Researcher: The target is a bacterial DUF4180 domain-containing protein, with this sequence: MEIIEHSLKGIKVAEVISNEIIIQNLEDAIDLMGNIYYQGFDKLILYQKNITADFFDLKTKLAGDILQKFAQYQLPLIIIGDFSIYSSKSLNDFIYESNQGRQVRFQSSLNEALNVL

The starting nanobody, numbered sequentially like the target, is: QVQLVESGGGLVQPGGSLRLSCAASGFISGLDIYGWYRQAPGKQRELVARFVIGIGTGYADSVKGRFTISGDNAKNTVYLQMNSLKPEDTAVYYCNAQKDSPDAPFGEYGYWGQGTQVTVSS

Folding the sequences together gives this model.
């Protein structure tokens, strides 16, 4: 796992780079958040392919549990991926509603992720 | 197709500097992310710096403050200025250019150069 630091107008953004699943469960998310927060990053970028598919199945409640922790740490999260592949109405509604706020966002490119504040 | 050609590698002493160049040619429209990667013997290739067109730059912690990535749009060239070089910077350095897509930075997305050797040794 590598972390690329982007500095944008005084904001430190962590982009996590890995070939593996980084977030398999809630404990993994808490460990990552702790590391990112301790290093003084203001925002975290993760890729969809580094997050367990269970996150994107709302019946598992994994997304809710993880995002609650990000909110507790006041650490904005951006997930980069192709979300057009999902047919679940509840997931699509969740993504749409999340993108109206600033705590978690679902974006399709690094450019978009780095522009979102 | 797209070709990326790295140059500027060599042998330097610890504390020295090198400037790597990556000249891009061919059909480069739509390639919005440029990066420098390195691979030491027996290790996995790692991303050390990114240049995102229209946005800015990003660095791995191991090179932050020592390496600077930049671009010259008129020459279709991306540079890596490497200062305060350490023996652990010894590696083959690769340039990469890719579309800004949901699957970046994984796999064989985009185009790779052939690599240029950097050796930091006294």
């Amino acid at each position: 796992m590598e972390i690329i630091e982007h500095s944008l107008k005084g904001i430190k953004v962590a982009e996590v780079i890995s070939n593996e699943i980084i977030i398999q469960n809630l404990e993994d998310a808490i460990d990552l958040m702790g590391n990112i927060y301790y290093q003084g990053f203001d925002k975290l970028i993760l890729y969809q392919k580094n997050i367990t598919a269970d996150f994107f199945d709302l019946k598992t409640k994994l997304a809710g549990d993880i995002l609650q922790k990000f909110a507790q740490y006041q650490l904005p999260l951006i997930i980069i991926g192709d979300f057009s592949i999902y047919s679940s109405k509840s997931l699509n509604d969740f993504i749409y509603e999340s993108n109206q706020g600033r705590q978690v966002r679902f974006q399709s490119s690094l450019n978009e992720a780095l522009n979102v504040l | 197709q797209v070709q990326l050609v790295e140059s500027g590698g060599g042998l330097v002493q610890p504390g020295g500097s090198l400037r790597l160049s990556c000249a891009a040619s061919g059909f480069i429209s739509g390639l919005d992310i440029y990066g420098w990667y390195r691979q030491a013997p027996g290790k996995q290739r790692e991303l050390v710096a990114r240049f995102v067109i229209g946005i800015g730059t990003g660095y791995a912690d191991s090179v932050k403050g020592r390496f600077t990535i930049s671009g010259d749009n008129a020459k279709n060239t991306v540079y890596l200025q490497m200062n305060s070089l350490k023996p652990e910077d010894t590696a083959v350095y690769y340039c990469n250019a890719q579309k800004d897509s949901p699957d970046a930075p994984f796999g064989e997305y985009g185009y790779w150069g052939q690599g240029t050797q950097v050796t930091v040794s006294s």

Modeller: All structures and binding effects here come from computation, not measurement.

Researcher: The first mutant is R50P, in CDR2. The binder's Arg50 forms a salt bridge with the target's Glu15 and packs against Leu110. What does proline do there?

Modeller: Predicted binding is far weaker, and no reliable complex emerges. Proline has neither arginine's charge nor its reach, so the pairing with Glu15 is presumably lost.

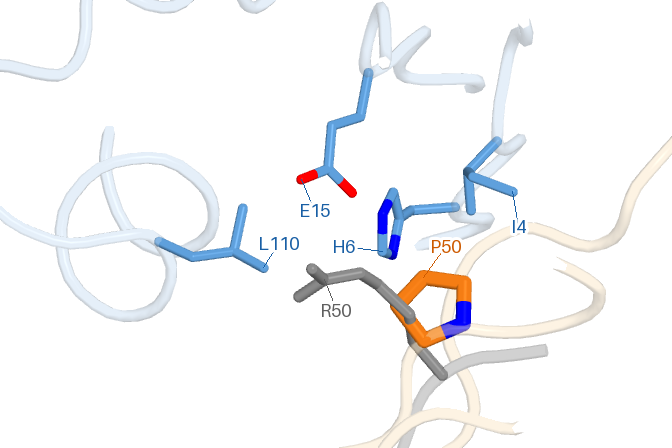
R50P overlaid on the earlier pose near target Glu15 and Leu110, with the old side chain gray, the new one orange and target residues blue. Each close-up shows one of several predicted models, with close polar atoms joined by dashes; some don't hold up in repeat predictions, and the text doesn't count them.

Researcher: What about D100Y in CDR3? Asp100 rests on the target's Ser109 and Leu110 and hydrogen-bonds to the backbone of Leu110 and Asn111.

Modeller: That mutant is expected to be a much weaker binder, with no dependable placement. Leu110 and Asn111 begin a helix, where exposed backbone NH groups welcome a small, negative acceptor. Aspartate probably caps that helix in a way tyrosine cannot.

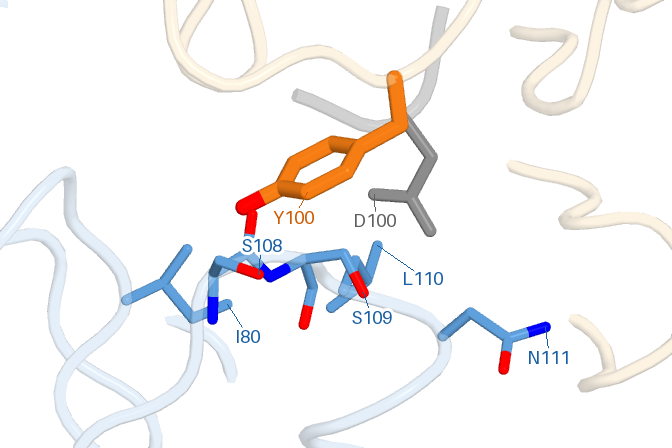
D100Y overlaid on the earlier pose beside target Ser109, Leu110 and Asn111.

Researcher: Suppose V52M and F106Y come together. Val52 in CDR2 grazes the target's Leu110 and Leu114, while Phe106 in CDR3 packs against its Ser18, Tyr47, Lys49 and Asn50.

Modeller: The pair is computed to be unfavorable. Met52 settles against target His6, Leu110 and Leu114. Tyr106 keeps Ser18 and Lys49 but trades Tyr47 and Asn50 for Ile17 and Asn19, adding a hydrogen bond to the Ser18 backbone. The new contacts bring no net benefit, and this mutant alone cannot say which swap is responsible.

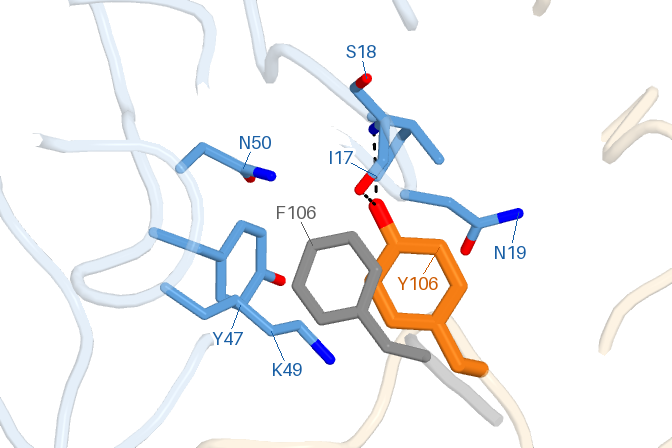
F106Y among target Ser18, Asn19, Tyr47 and Lys49.

Researcher: And D103L with F106T? Asp103, also in CDR3, only brushes the target's Lys49, which Phe106 lies against.

Modeller: Predicted affinity is lower. Leu103 finds no lasting partner, Thr106 just skims target Ser18 and Asn19, and the binder's Arg50 leaves Leu110. Losing the aromatic surface could matter, as could removing a negative charge near Lys49.

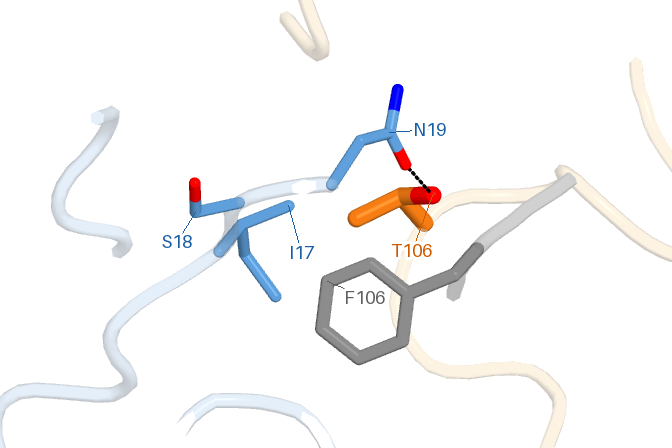
F106T near target Ile17, Ser18 and Asn19, with the old binder overlaid on the new pose.

Researcher: Tyr59 in CDR2 makes a backbone-to-backbone hydrogen bond with the target's Glu5. How does Y59R fare?

Modeller: It gives weaker predicted binding. That bond survives, but the binder's Leu47 loses its backbone hydrogen bond to Glu2, and Arg50 its packing on Leu110. Arginine gains no salt bridge, and the swap may shift how the binder sits along this target strand.

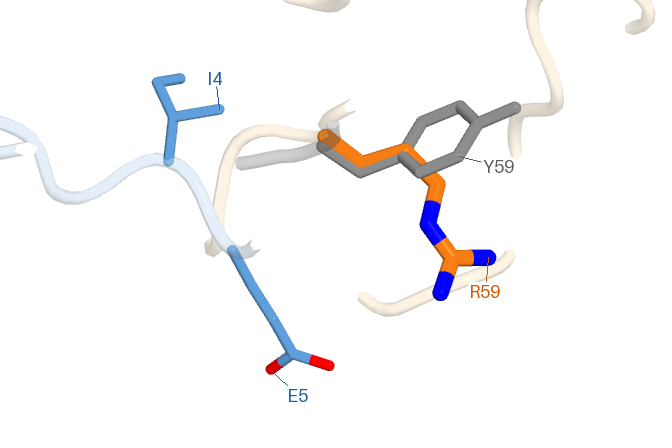
Y59R beside target Ile4 and Glu5.

Researcher: Back in CDR3, Pro102 nestles against the target's Gly81, Asp82 and Ser108. What happens with P102Q?

Modeller: The swap is computed to be strongly unfavorable, leaving the binding position uncertain. Proline's compact ring probably fits against these target loops while holding CDR3 in shape. Glutamine is longer and more flexible.

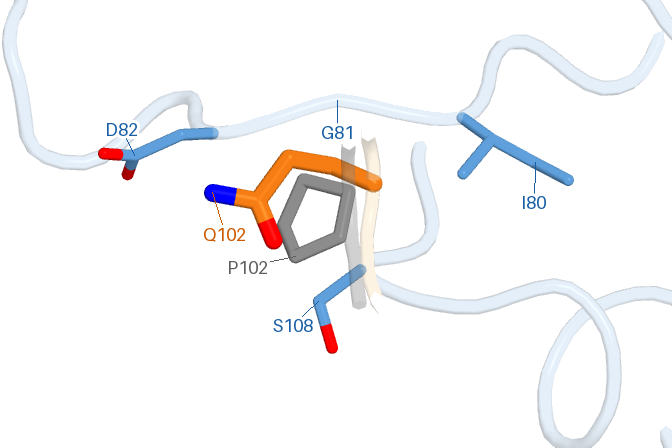
P102Q near target Gly81, Asp82 and Ser108.

Researcher: P102R puts a positive charge at that same position, near the target's Asp82. What then?

Modeller: Predicted affinity is far lower, again without a trustworthy complex. A potential charge partner apparently cannot make up for proline's shape and rigidity.

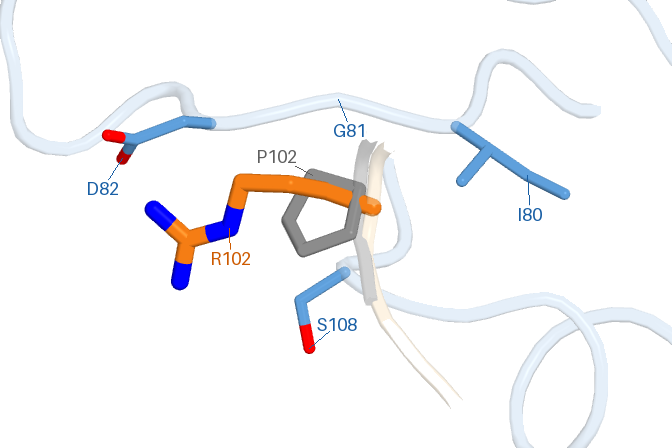
P102R near target Gly81, Asp82 and Ser108.

Researcher: Ile53 in CDR2 makes only glancing contact with the target's Asn111. What does I53V do?

Modeller: This mutant is expected to be a stronger binder, and it becomes the template. Val53 touches Asn111 just as lightly, so the contacts do not explain the gain.

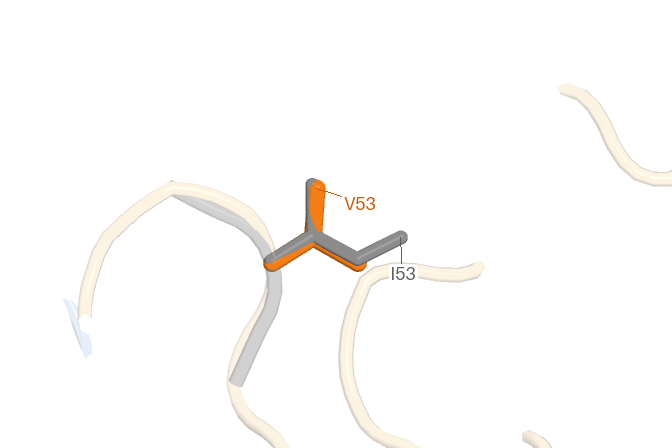
I53V, with no target residue close enough to be drawn.

Researcher: On that template, consider D100G, removing the side chain that hydrogen-bonds to the target's Leu110 and Asn111.

Modeller: Much weaker binding is predicted. Gly100 barely reaches Ser109 and Asn111, and the hydrogen bonds are gone. The binder's Leu47 gains packing on Ile17, and Val52 on Asn111, without compensating. Since removing the side chain also hurts, bulk alone is unlikely to explain the tyrosine result.

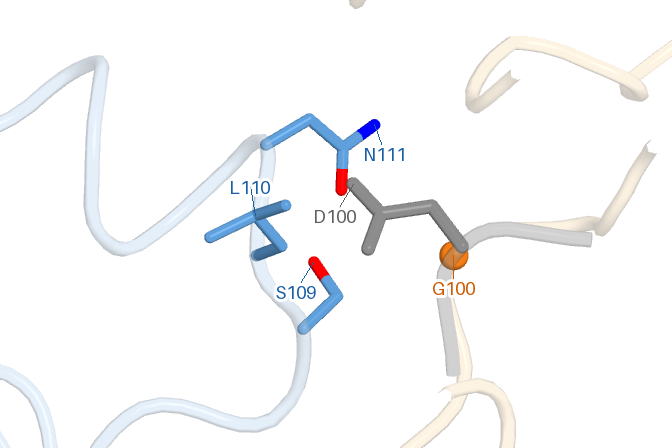
D100G beside target Ser109, Leu110 and Asn111.

Researcher: How about G58Y with Y59V? Gly58 lightly touches the target's Ile4, Glu5 and His6, next to Tyr59's backbone bond with Glu5.

Modeller: Together they are computed to be very unfavorable, and no convincing arrangement is found. A ring at position 58 might crowd the target strand, though I cannot separate that from the change at 59.

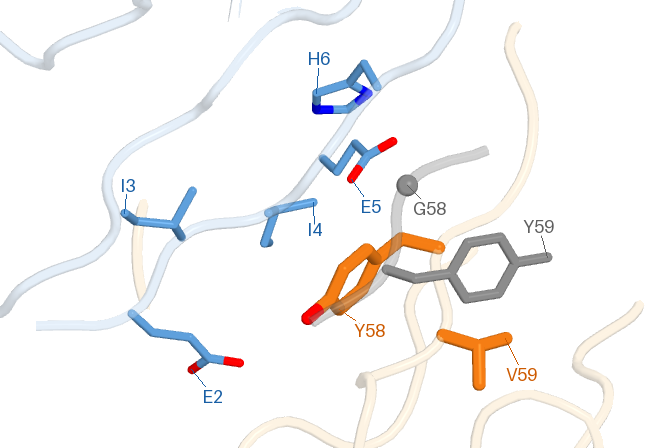
G58Y and Y59V along the target strand from Glu2 to His6.

Researcher: What does F106Y do alone? In this template, Phe106 lies against target Ser18, Tyr47 and Lys49.

Modeller: Predicted binding is essentially unchanged, so the template keeps phenylalanine. Tyr106 packs on target Asn19 instead, and the binder's Arg50 loses contact with Leu110. Either ring seems acceptable. That points toward V52M as the liability in the earlier pair, although the template then differed at position 53.

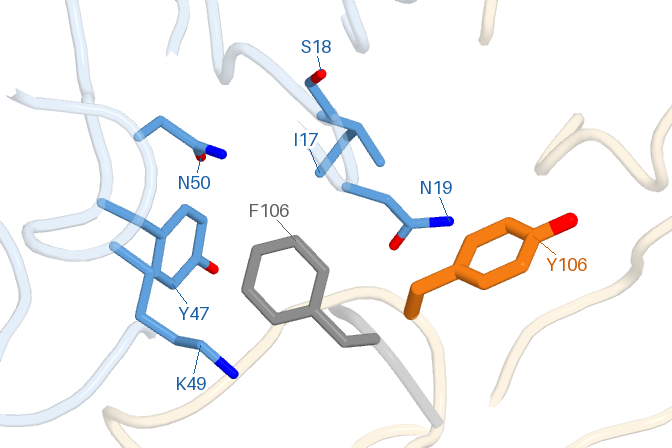
F106Y near target Ser18, Asn19, Tyr47 and Lys49.

Researcher: Take D100I. Asp100 packs on the target's Leu110 as well as bonding to its backbone, and isoleucine is hydrophobic.

Modeller: The mutant is expected to be a far weaker binder and has no well-defined position on the target. Isoleucine's side chain cannot accept hydrogen bonds, which suggests the backbone interactions matter more here than hydrophobic contact.

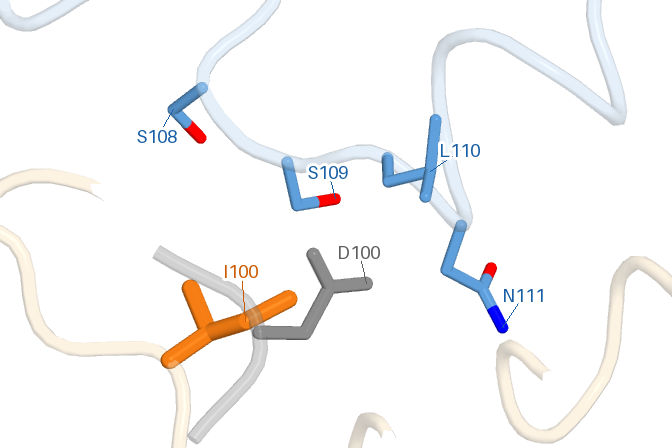
D100I overlaid on the earlier pose beside target Ser109, Leu110 and Asn111.

Researcher: And R50M? The template's Arg50 packs against target His6, Glu15 and Leu110, with the salt bridge to Glu15.

Modeller: Predicted affinity drops sharply, and the complex becomes unreliable. Methionine retains a long, flexible side chain but is neutral, so the missing charge pair is the likely cause.

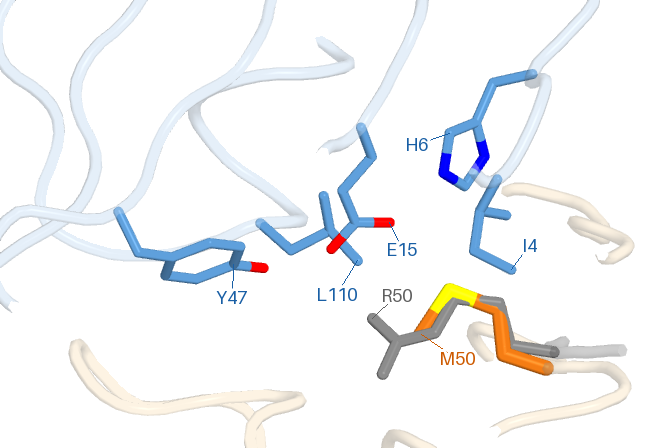
R50M near target His6, Glu15 and Leu110.

Researcher: D100E keeps the carboxylate with which Asp100 meets the target's Leu110 and Asn111. How does it compare?

Modeller: It is computed to be highly unfavorable, with no secure placement. The extra methylene probably puts the carboxylate out of register with the helix backbone. Charge alone seems insufficient.

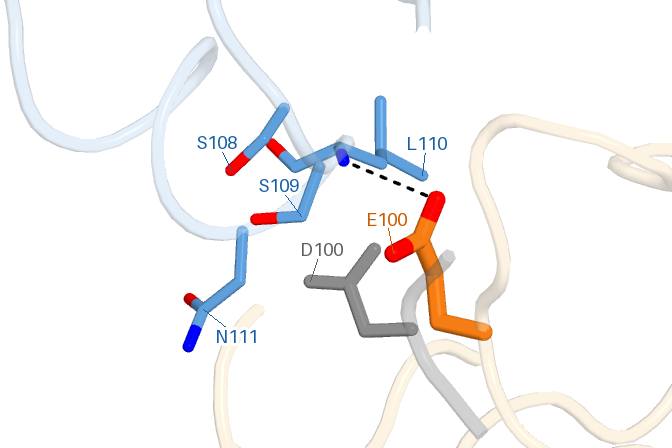
D100E beside target Ser108, Ser109, Leu110 and Asn111.

Researcher: Then D100N, which presents an amide of aspartate's size to the same target backbone?

Modeller: Here too predicted binding is far weaker, and the docking is uncertain. Asparagine is neutral and replaces an acceptor oxygen with a donor group. With the glutamate result, this suggests the site needs both aspartate's length and its charge.

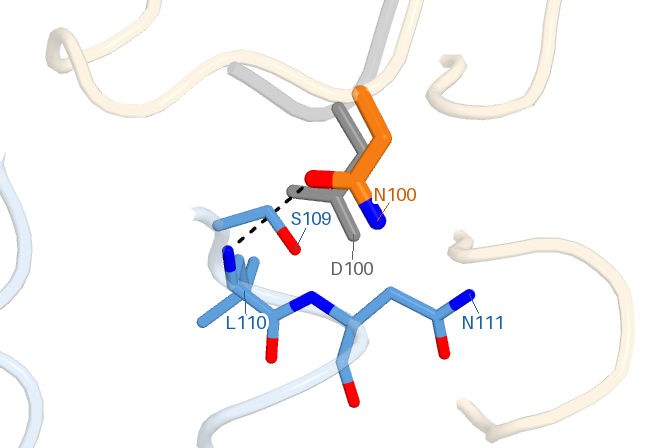
D100N beside target Ser109, Leu110 and Asn111.

Researcher: What of R50I with F106Q? Arg50 pairs with the target's Glu15, and Phe106 covers its Ser18, Tyr47 and Lys49.

Modeller: I expect a much weaker binder, as no credible complex is predicted. Losing the salt bridge could be enough, given the other swaps at 50, so this says little about glutamine at 106.

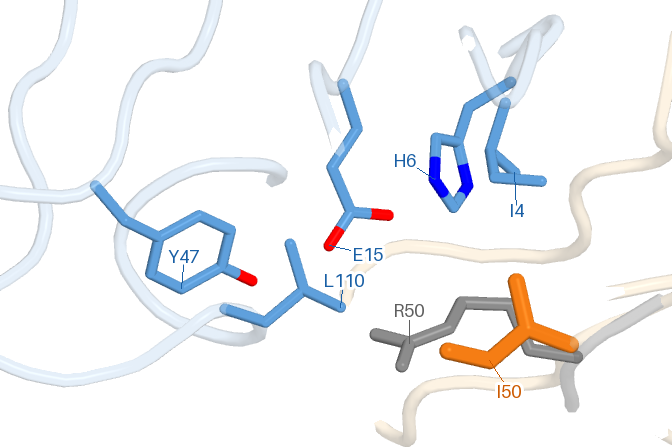
R50I overlaid on the earlier pose near target His6, Glu15 and Leu110.

Researcher: G58R adds a long, positive side chain where the binder's glycine skims target Ile4, Glu5 and His6. What is the effect?

Modeller: Predicted affinity is much lower, and the binder finds no clear seat. As in the mutant containing Tyr58, there may be too little room beside the strand for a large side chain, even with acidic target residues nearby.

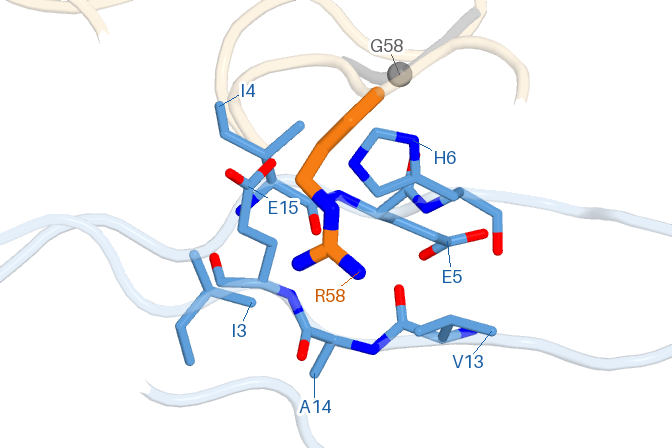
G58R overlaid on the earlier pose near target Ile4, Glu5, His6 and Glu15.

Researcher: Pro105 in CDR3 packs against the target's Tyr47. What comes of P105G?

Modeller: The swap is computed to be favorable and joins I53V in the template. Gly105 only brushes target Ile17, Ser18 and Tyr47. Elsewhere, the binder's Glu46 gains packing on Glu2, Leu47 on Ile17 and Phe106 on Asn19, while Arg50 leaves Leu110. A more flexible backbone may let the loop and its neighbors settle better.

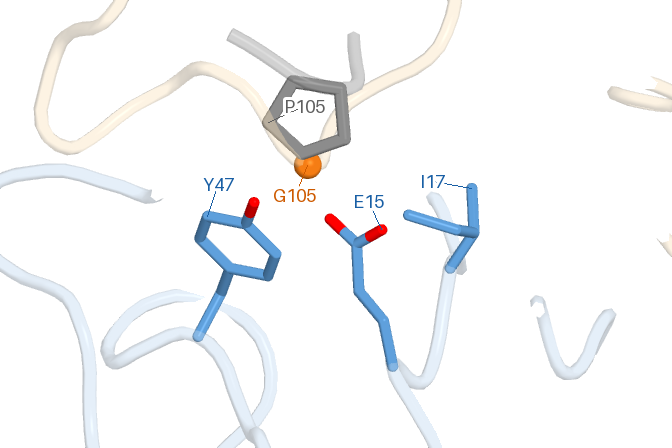
P105G near target Glu15, Ile17 and Tyr47.

Researcher: Now I55V with S101G. Ile55 in CDR2 packs against target Leu8, Asn111 and Leu114, and Ser101 in CDR3 grazes Ile80 and Ser108.

Modeller: Predicted binding is stronger, and both swaps are kept. Val55 holds Asn111 and Leu114 but gives up Leu8, while Gly101 lightly touches Ile80 and Ser108 through Leu110. The binder's Arg50 gains packing on Ile4, His6 and Leu110, although the Glu46 contact with Glu2 and the Phe106 contact with Asn19 disappear. Smaller side chains may allow a closer fit around Arg50, but neither swap can be credited alone.

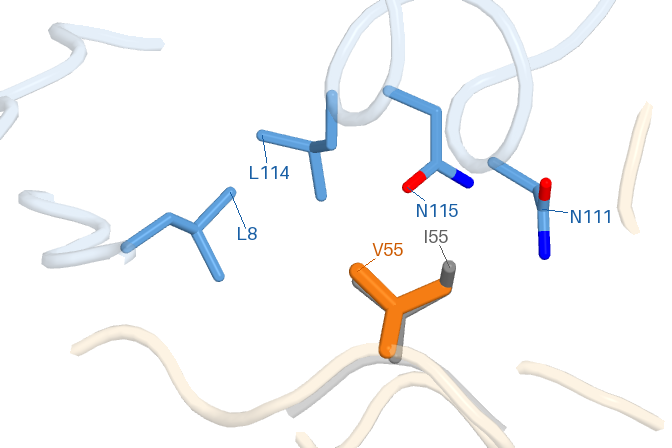
I55V near target Leu8, Asn111, Leu114 and Asn115.

Researcher: Which design is best overall?

Modeller: The one carrying I53V, I55V, S101G and P105G. It has a confidently modelled interface and is expected to be a far stronger binder than the start. Its sequence is: QVQLVESGGGLVQPGGSLRLSCAASGFISGLDIYGWYRQAPGKQRELVARFVVGVGTGYADSVKGRFTISGDNAKNTVYLQMNSLKPEDTAVYYCNAQKDGPDAGFGEYGYWGQGTQVTVSS

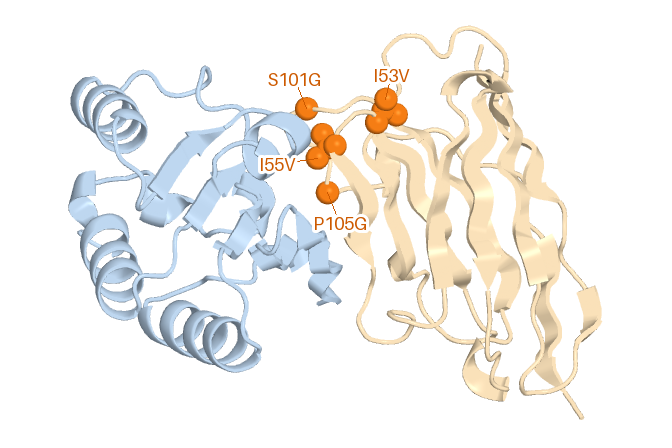
The whole final complex, with the target pale blue, the binder pale orange and side chains that differ from the start as orange spheres.

Researcher: So what does this target want from a binder?

Modeller: The predictions favor aspartate at binder position 100, meeting the target's helix backbone at Leu110 and Asn111, and arginine at 50, pairing with Glu15. They also favor proline at 102, against Gly81 and Asp82, and glycine at 58, beside the strand where the binder's Leu47 and Tyr59 make backbone hydrogen bonds and Lys64 pairs with Glu5.

Around these, the binder's Ile33, Val52 and Val55 supply modest hydrophobic packing on the helix bearing Leu110 and Leu114. An aromatic ring suits position 106, near the target's Tyr47 and Lys49. In the final model, the binder's Asp103 also forms a salt bridge with Lys49, and Gly105 makes a backbone hydrogen bond to Tyr47.

The predictions argue against replacing Asp100, even with its closest relatives, neutralizing position 50, putting long side chains at 58 or 102, or placing arginine at 59. What they favor is keeping the anchors and trimming nearby, with valine at 53, glycine at 105, and valine at 55 together with glycine at 101.